An asparagine in a target loop sits at the centre of this site, where five residues from the nanobody's CDR3 converge on it. The target is a bacterial CBS domain protein.

Here is the target: MKNWKNVLINSDLSLQDAIKILDKEALRIVLIVDENKKLLGTLTDGDVRRALMQNKGLAISVNEVMSSKPKVAHANWTKERMLLEMEKYELLHLPIVDEQGILVGLETVHGLLEKPKI

And our starting nanobody: QVQLVESGGGSVQAGGSLRLSCAASGKTLNINMMGWFRQAPGKEREGVAALSIGLDSTYYADSVKGRFTVSLDNAKNTVYLQMNSLKPEDTALYYCAAIEVYYGGGLKESYFDYWGQGTQVTVSA

In silico complex, binder last:
């Protein structure tokens, strides 16, 4: 999944700029990371909608509106295990981290349902 | 692998202008921010200016606001730093830098993955 690197942001990015990335990229998620690429949280269209419903301004940082404890996969999981986790929690996106919490990928429902060749 | 090559440094009298260029090549698809840092002799490297690729967001250090302008030529994968009203305290080695992460809240050197070799700017009194 090569497009996930285009949705990485730091926690100080404004909600307005995060919305621009959501609008520009096809993934419908942005991934908040620290300077070592450790995953801090996620922001989806649903998180933006909830922030707007709470009358939060666009100038606030994503740190104030992100999902700070997202469900994650670990790098040693099979795609079958990732699919089961995504079905269990009705997830469209599943960030993939290593043992130190460093972001190494992103799985989506589309990516898990592609048939292998032969 | 991203390669950054700076050019346009030199010597100028105070009040003068210089334009720095930074050409990016290699695997640039995931580069989402490019910017400029500088290091004066005996000082730590500091952020000067940056822009996001594909967003209309720019950053300037307070010491250069109104004097420096960062811009992008997408067709050439080149970032520019227009430096006007130069002062002796602007004398430094200027580095181009790039990262994959979109960045807000002021530039931190530790976030930047790719660096050029630097170009010297010298401003005489």
């Amino acid at each position: 999944m090569k497009n996930w690197k285009n949705v990485l942001i730091n926690s100080d990015l404004s909600l307005q700029d995060a919305i621009k990335i959501l609008d520009k990229e096809a993934l419908r998620i942005v991934l908040i990371v620290d300077e070592n690429k450790k995953l801090l949280g996620t922001l989806t269209d649903g998180d933006v909608r909830r922030a707007l419903m709470q009358n939060k301004g666009l100038a606030i940082s994503v740190n104030e509106v992100m999902s700070s404890k997202p469900k994650v996969a670990h790098a040693n999981w099979t795609k079958e295990r990732m699919l089961l986790e995504m079905e269990k929690y009705e997830l469209l996106h599943l960030p993939i981290v290593d043992e130190q919490g460093i972001l190494v990928g992103l799985e989506t429902v589309h990516g898990l349902l592609e048939k292998p060749k032969i | 692998q991203v390669q950054l090559v700076e050019s346009g440094g030199g010597s100028v009298q105070a009040g003068g202008s210089l334009r720095l260029s930074c050409a990016a090549s290699g695997k640039t698809l995931n580069i989402n921010m490019m910017g400029w840092f500088r290091q004066a002799p005996g000082k730590e490297r500091e952020g000067v200016a940056a822009l996001s690729i594909g967003l209309d967001s720019t950053y300037y250090a307070d010491s250069v606001k109104g004097r420096f302008t960062v811009s992008l030529d997408n067709a050439k994968n080149t970032v520019y730093l227009q430096m006007n009203s130069l002062k002796p305290e602007d004398t430094a080695l200027y580095y181009c830098a790039a990262i994959e992460v979109y960045y807000g809240g002021g530039l931190k050197e530790s976030y930047f993955d790719y660096w050029g070799q630097g170009t010297q700017v010298t401003v005489s009194a």

Numbering is sequential along each chain, with no antibody scheme. Every structure and outcome here is a model's prediction, untested by experiment.

That asparagine is target N10. Binder Y102 pairs its backbone with target L8 and N10, while binder V101 nestles against target L8, I9, N10, V33 and K37. CDR1 meets target K5 and N6, and CDR2 lies against a helix bearing target D17, K20 and I21. All swaps are in the binder.

## Mutant 1

We begin with S57R+V101Q+G104F+G105Y. V101 occupies that patch, S57 hydrogen-bonds to target D17, G104's backbone bonds to target N10, and G105 grazes target D12. Against the starting design, the prediction is far worse.

The pose shifts: Q101 moves to target K5, and F104 takes over much of its patch. R57 forms a salt bridge with target D17, but probably cannot make up for a displaced CDR3.

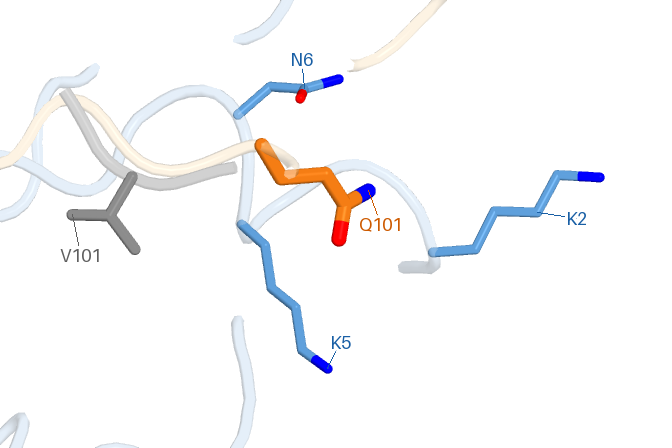
V101Q near target K2, K5 and N6, with the old binder laid onto the new pose, the old side chain gray, the new orange and the target blue. Throughout, dashed lines are the polar contacts of just the one model drawn; the text counts only contacts that most of the models share.

## Mutant 2

In L29A+G54L+S110Y+Y111K, the first three positions make only glancing contacts, while Y111 rests on target N10, D34 and E35. For this variant, predicted affinity declines sharply.

No reliable pose emerges. Lost aromatic packing or added bulk could be responsible.

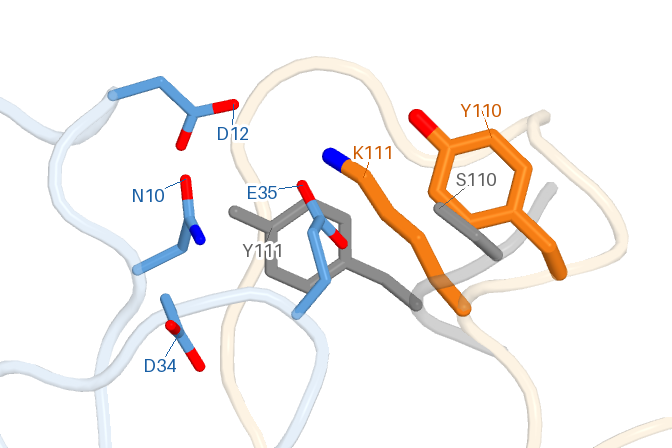
Y111K and S110Y with target N10, D12, D34 and E35.

## Mutant 3

Next is N30D+G104K+Y111H. N30 leans on target K5, G104 bonds to target N10, and Y111 covers target N10, D34 and E35. The predicted affinity exceeds that of the starting design, so we carry all three forward.

D30 forms a salt bridge with target K5 and a hydrogen bond with target N3. K104 lies against target D12, and H111 bonds to target E35. Better charge matching is a plausible reason, though no swap is isolated.

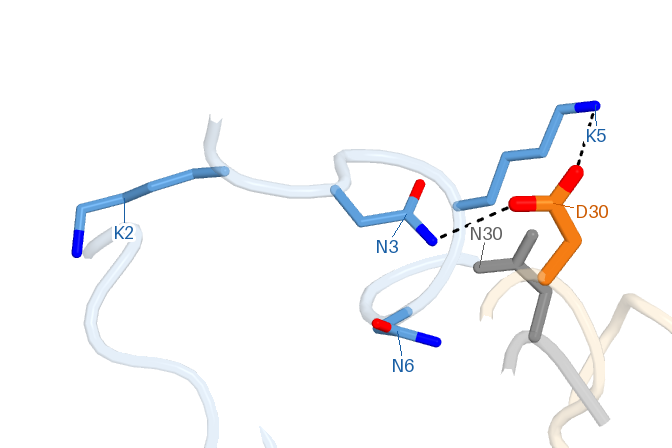
N30D with target K2, N3, K5 and N6.

## Mutant 4

Now take I31L+E100Q+V101T+Y103R. I31 grazes target N6, E100 pairs with target K37, V101 fills its patch, and Y103 touches target N10 and E35. In the model, this change seems to hurt badly.

There is no dependable pose to inspect. Removing a salt bridge while making position 101 more polar may undermine CDR3.

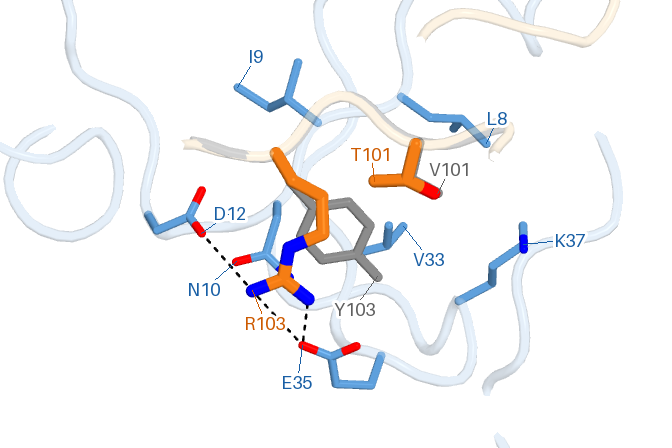
V101T and Y103R with target L8, I9, N10, V33, E35 and K37.

## Mutant 5

L29D+D30Q+V101D+Y103Q revisits V101 and Y103, along with D30, the partner of target K5, and L29, whose backbone bonds to target N3 and N6. Against the best design so far, the computed verdict is much worse.

The pose is uncertain. Burying an aspartate beside target L8, I9 and V33 is probably costly, as is giving up D30's charge.

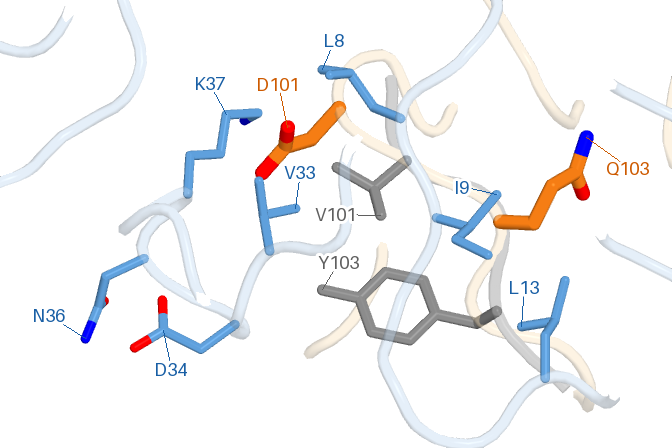
V101D and Y103Q, laid onto the earlier design's pose, near target L8, I9, V33 and K37.

## Mutant 6

With L29H+L55R, we replace two leucines. L29 contacts target N3 and N6 through its backbone, and L55 lies across target D17, K20 and I21. For this variant, modelled affinity falls steeply.

The model settles on no clear pose. Arginine might suit target D17, but seems a poor neighbour for the lysine and isoleucine.

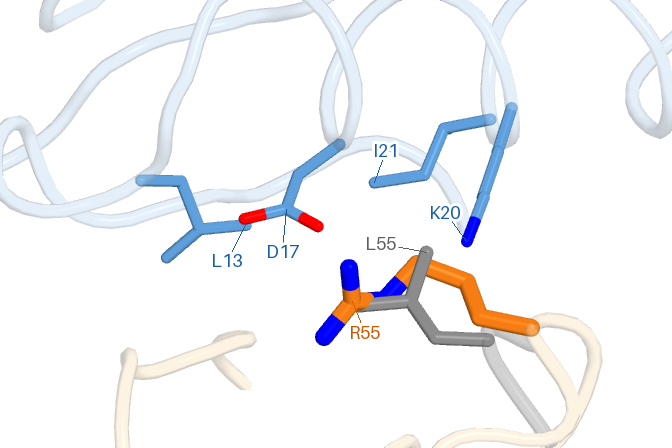
L55R with target L13, D17, K20 and I21.

## Mutant 7

Consider D30V+Y102L. D30 engages target N3 and K5, while Y102 adds packing against target I9 and I21 to its backbone pairing. The expected affinity trails far behind that of the best design so far.

L102 keeps the pairing and still packs, but V30 cannot form the salt bridge, and neighbouring CDR1 hydrogen bonds disappear. Either those losses or the missing ring could matter.

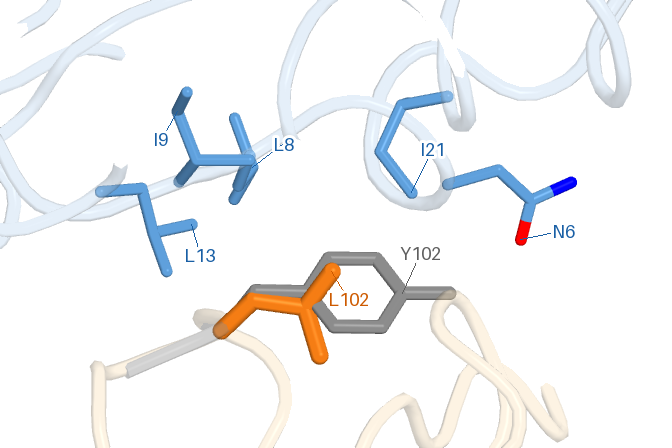
Y102L with target N6, L8, I9, L13 and I21.

## Mutant 8

V101F+Y103L+S110V alters the valine beside target L8 and V33, the tyrosine on target N10 and E35, and a serine without a lasting contact. The change seems to hurt predicted binding severely.

No trustworthy pose results. Phenylalanine may be too large for position 101, although the other swaps could contribute.

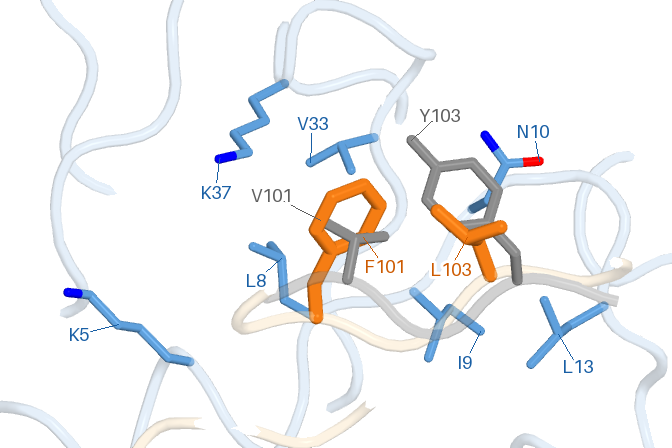
V101F and Y103L with target L8, I9, N10, V33 and K37.

## Mutant 9

Y103F+S110N takes the hydroxyl off the ring touching target N10 and E35, and changes that same serine. Compared with the best design so far, it is predicted to be worse.

F103 keeps both contacts and N110 makes no stable ones, but binder H111 loses its hydrogen bond to target E35. Perhaps the hydroxyl helps organize this polar corner.

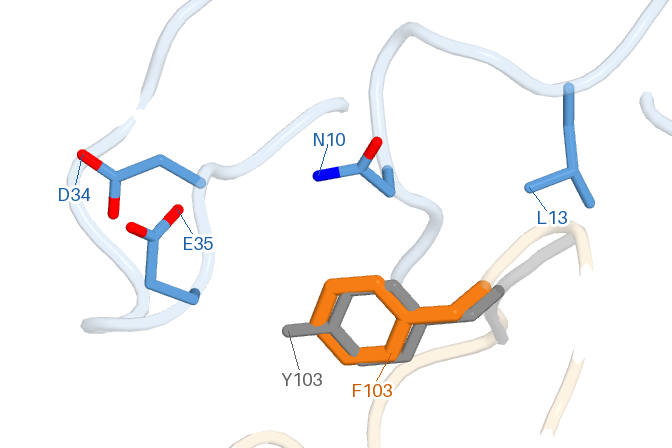
Y103F with target N10, L13, D34 and E35.

## Mutant 10

In L29S+V101I, the leucine bonds through its backbone to target N3 and N6, and the valine touches target L8, I9, N10, V33 and K37. For this variant, predicted affinity improves, and we keep both swaps.

S29 preserves the backbone bonds, I101 adds target E35 to valine's contacts, and binder I53 gains a backbone bond to target K24. One extra carbon may fill the patch better, though the serine could share the credit.

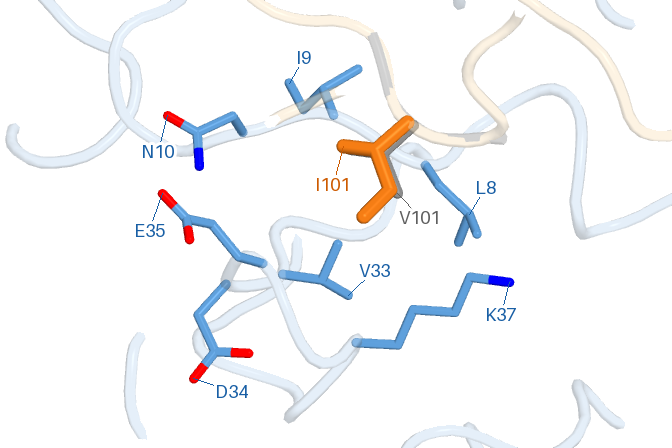
V101I with target L8, I9, N10, V33, E35 and K37.

## Mutant 11

I53D+E100Y changes I53, with its bond to target K24, and E100, the salt-bridge partner of target K37. The computed affinity falls far short of that of the best design so far.

D53 pairs with target K24, and Y100 spreads over target K5, L8 and K37. These gains may not repay the lost bridge to that last lysine.

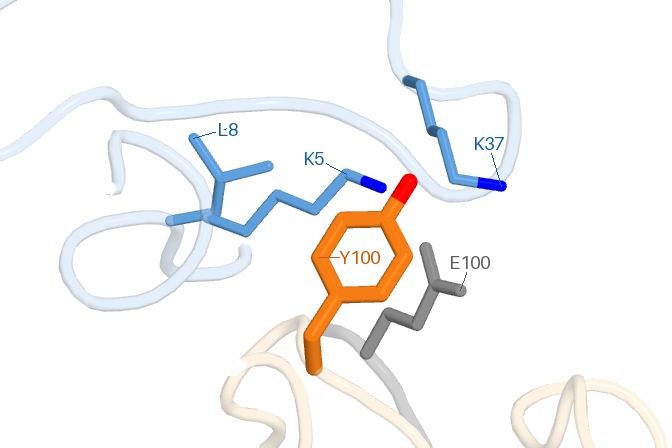
E100Y with target K5, L8 and K37.

## Mutant 12

D30E+L55K lengthens the acid at target N3 and K5, and puts a charge where leucine meets target D17, K20 and I21. By prediction, this change seems to do considerable harm.

E30 keeps its salt bridge but loses target N3. K55 pairs with target D17 but loses target I21. Charge pairing apparently cannot replace a close fit.

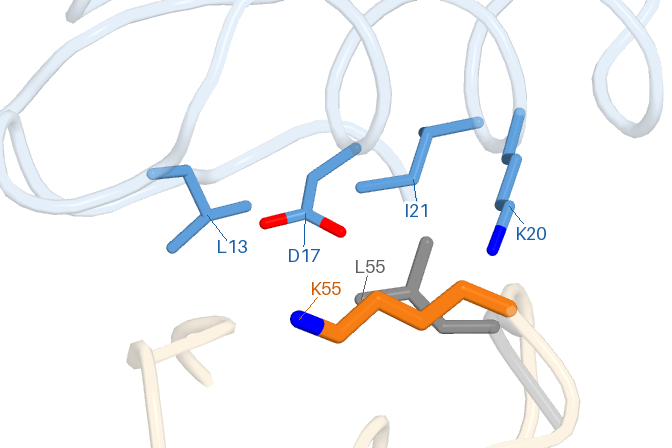
L55K with target L13, D17, K20 and I21.

## Mutant 13

Now comes I31V+D56P+Y102F. I31 and D56 brush target N6 and K24 respectively, and Y102's ring sits on target I9 and I21. Set beside the best design so far, the prediction is worse.

F102 retains its backbone pairing and packing, while CDR2 loses contacts with target K24 and D17. Proline may distort that loop, but we cannot rule out the missing hydroxyl.

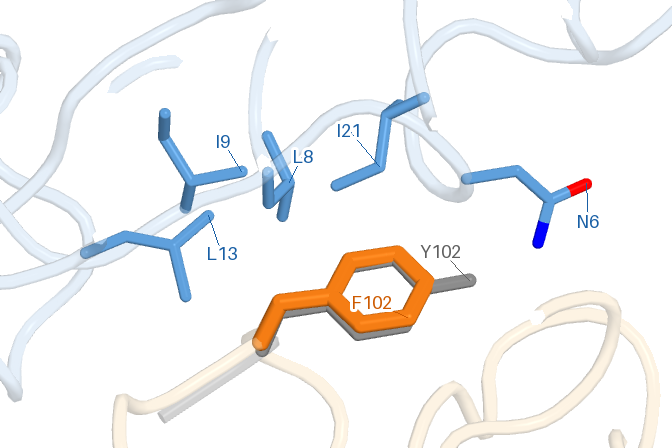
Y102F with target N6, L8, I9, L13 and I21.

## Mutant 14

In N32D+G54S+Y103K, N32 hydrogen-bonds to target N6 and the backbone of target K5, G54 skims target K24, and Y103 touches target N10 and E35. For this variant, expected affinity drops a long way.

The pose is unresolved. Aspartate cannot donate hydrogen bonds as asparagine's amide does, which may matter alongside the lost ring.

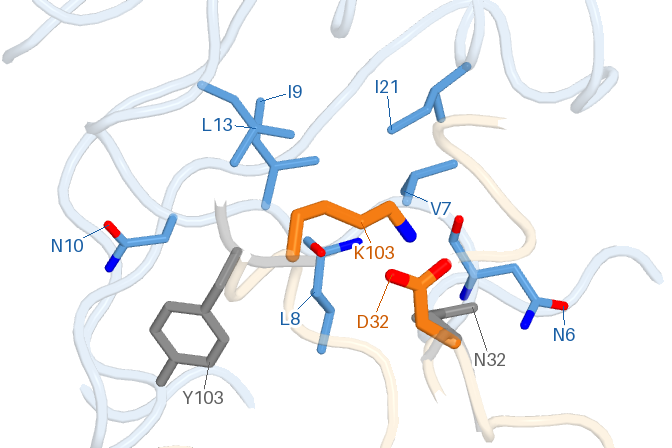
Y103K and N32D, laid onto the earlier design's pose, near target N6, L8, I9 and N10.

## Mutant 15

D30N+N32Q+I53T+K104P spans all three loops. D30 and N32 hold target N3, K5 and N6, while the backbones of I53 and K104 bond to target K24 and D12 respectively. The modelled affinity trails that of the best design so far by a wide margin.

Q32 still bonds to target N6, and P104 touches target N10, D12 and L13. But the salt bridge to target K5 and several hydrogen bonds vanish, a likely source of the decline.

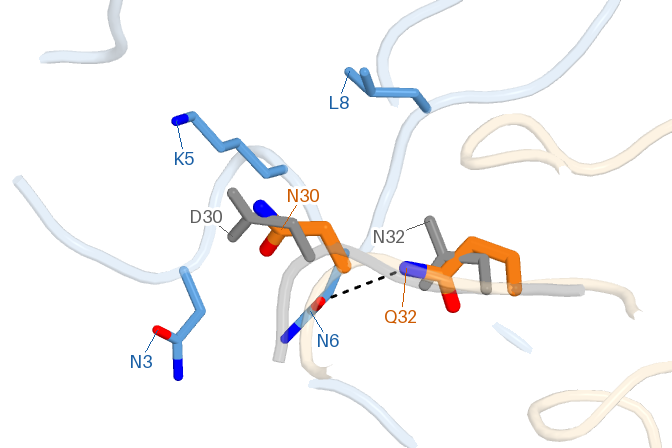
N32Q and D30N with target N3, K5, N6 and L8.

## Mutant 16

D30S+N32K+G54R+K104P again changes the partners of target N3, K5, N6 and D12, plus the glycine near target K24. This change seems to hurt computed binding greatly.

R54 gains a salt bridge with target E25, yet S30 has no lasting contact and K32 loses the bond to target K5. A gain at the edge probably cannot offset a loosened CDR1.

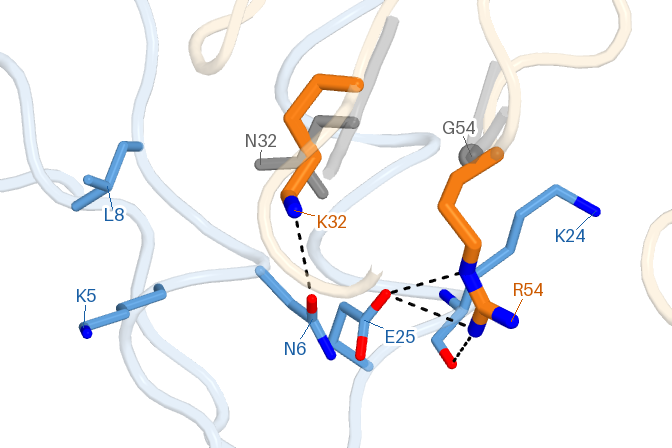
N32K and G54R with target K5, N6, K24 and E25.

## Mutant 17

In I31L+M34L+I99V+K104R, I31 grazes target N6, M34 and I99 have no consistent target contact, and K104 lies against target D12. Versus the best design so far, the prediction is better, and all four swaps stay.

R104 hydrogen-bonds to the backbones of target D12 and A59 and touches target S14. Arginine's several donors offer a plausible explanation, though the other swaps may help shape the loops.

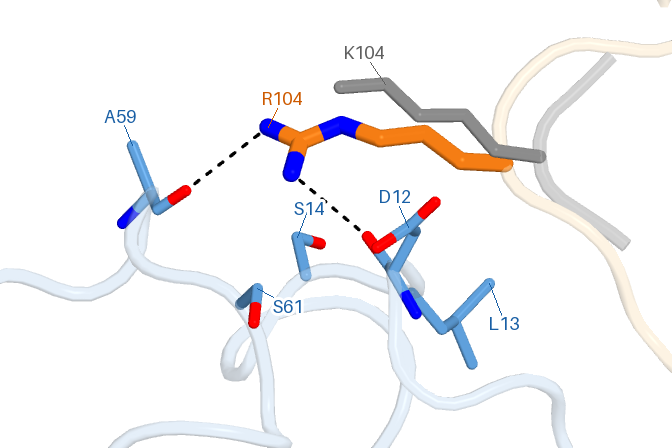
K104R with target D12, L13, S14, A59 and S61.

## Mutant 18

Take D56S+I101V+Y102S. D56 now pairs with target K24, I101 fills its patch, and Y102 covers target I9, L13 and I21. The predicted affinity lies far below that of the best design so far.

No convincing pose remains. Valine served at 101 earlier, so suspicion falls mainly on the lost ring and salt bridge.

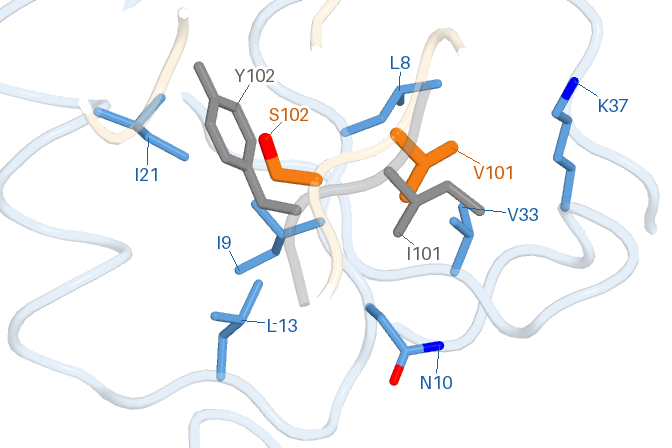
I101V and Y102S with target L8, I9, N10, L13, I21 and V33.

## What this target wants

The best design overall is mutant 17, predicted to be far better than the start. It carries L29S+N30D+I31L+M34L+I99V+V101I+G104R+Y111H.

Here is its sequence: QVQLVESGGGSVQAGGSLRLSCAASGKTSDLNMLGWFRQAPGKEREGVAALSIGLDSTYYADSVKGRFTVSLDNAKNTVYLQMNSLKPEDTALYYCAAVEIYYRGGLKESHFDYWGQGTQVTVSA

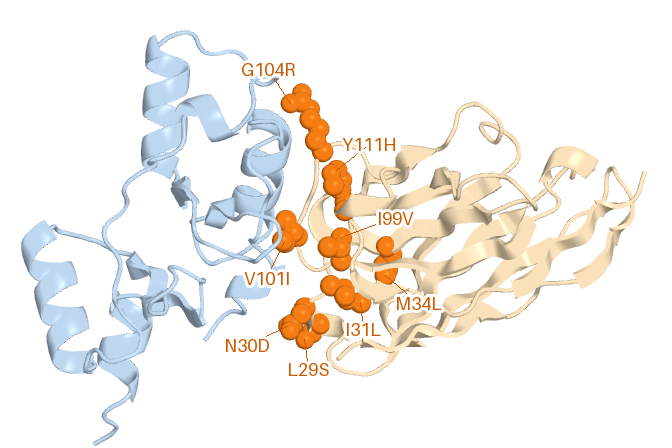
The whole final complex, with the target pale blue, the binder pale orange and side chains that differ from the start as orange spheres.

Because swaps always came in groups, our lessons about single positions are inferences. At the centre, the predictions favor a branched hydrophobic residue at binder 101, with isoleucine in the best design, and tyrosines at 102 and 103. Binder Y102 pairs its backbone with target L8 and N10 and covers target I9, L13 and I21.

Around that core, they favor acids at binder 30, 56 and 100, facing target K5, K24 and K37 respectively. They also favor asparagine at binder 32 for target N6, leucine at binder 55 against the helix, and arginine at binder 104 reaching the target's backbone.

They argue against polar or bulky residues at binder 101, positive charges at binder 55, and replacing either central tyrosine. And be wary of trading an established contact for a new salt bridge: here, the model repeatedly prefers the existing fit.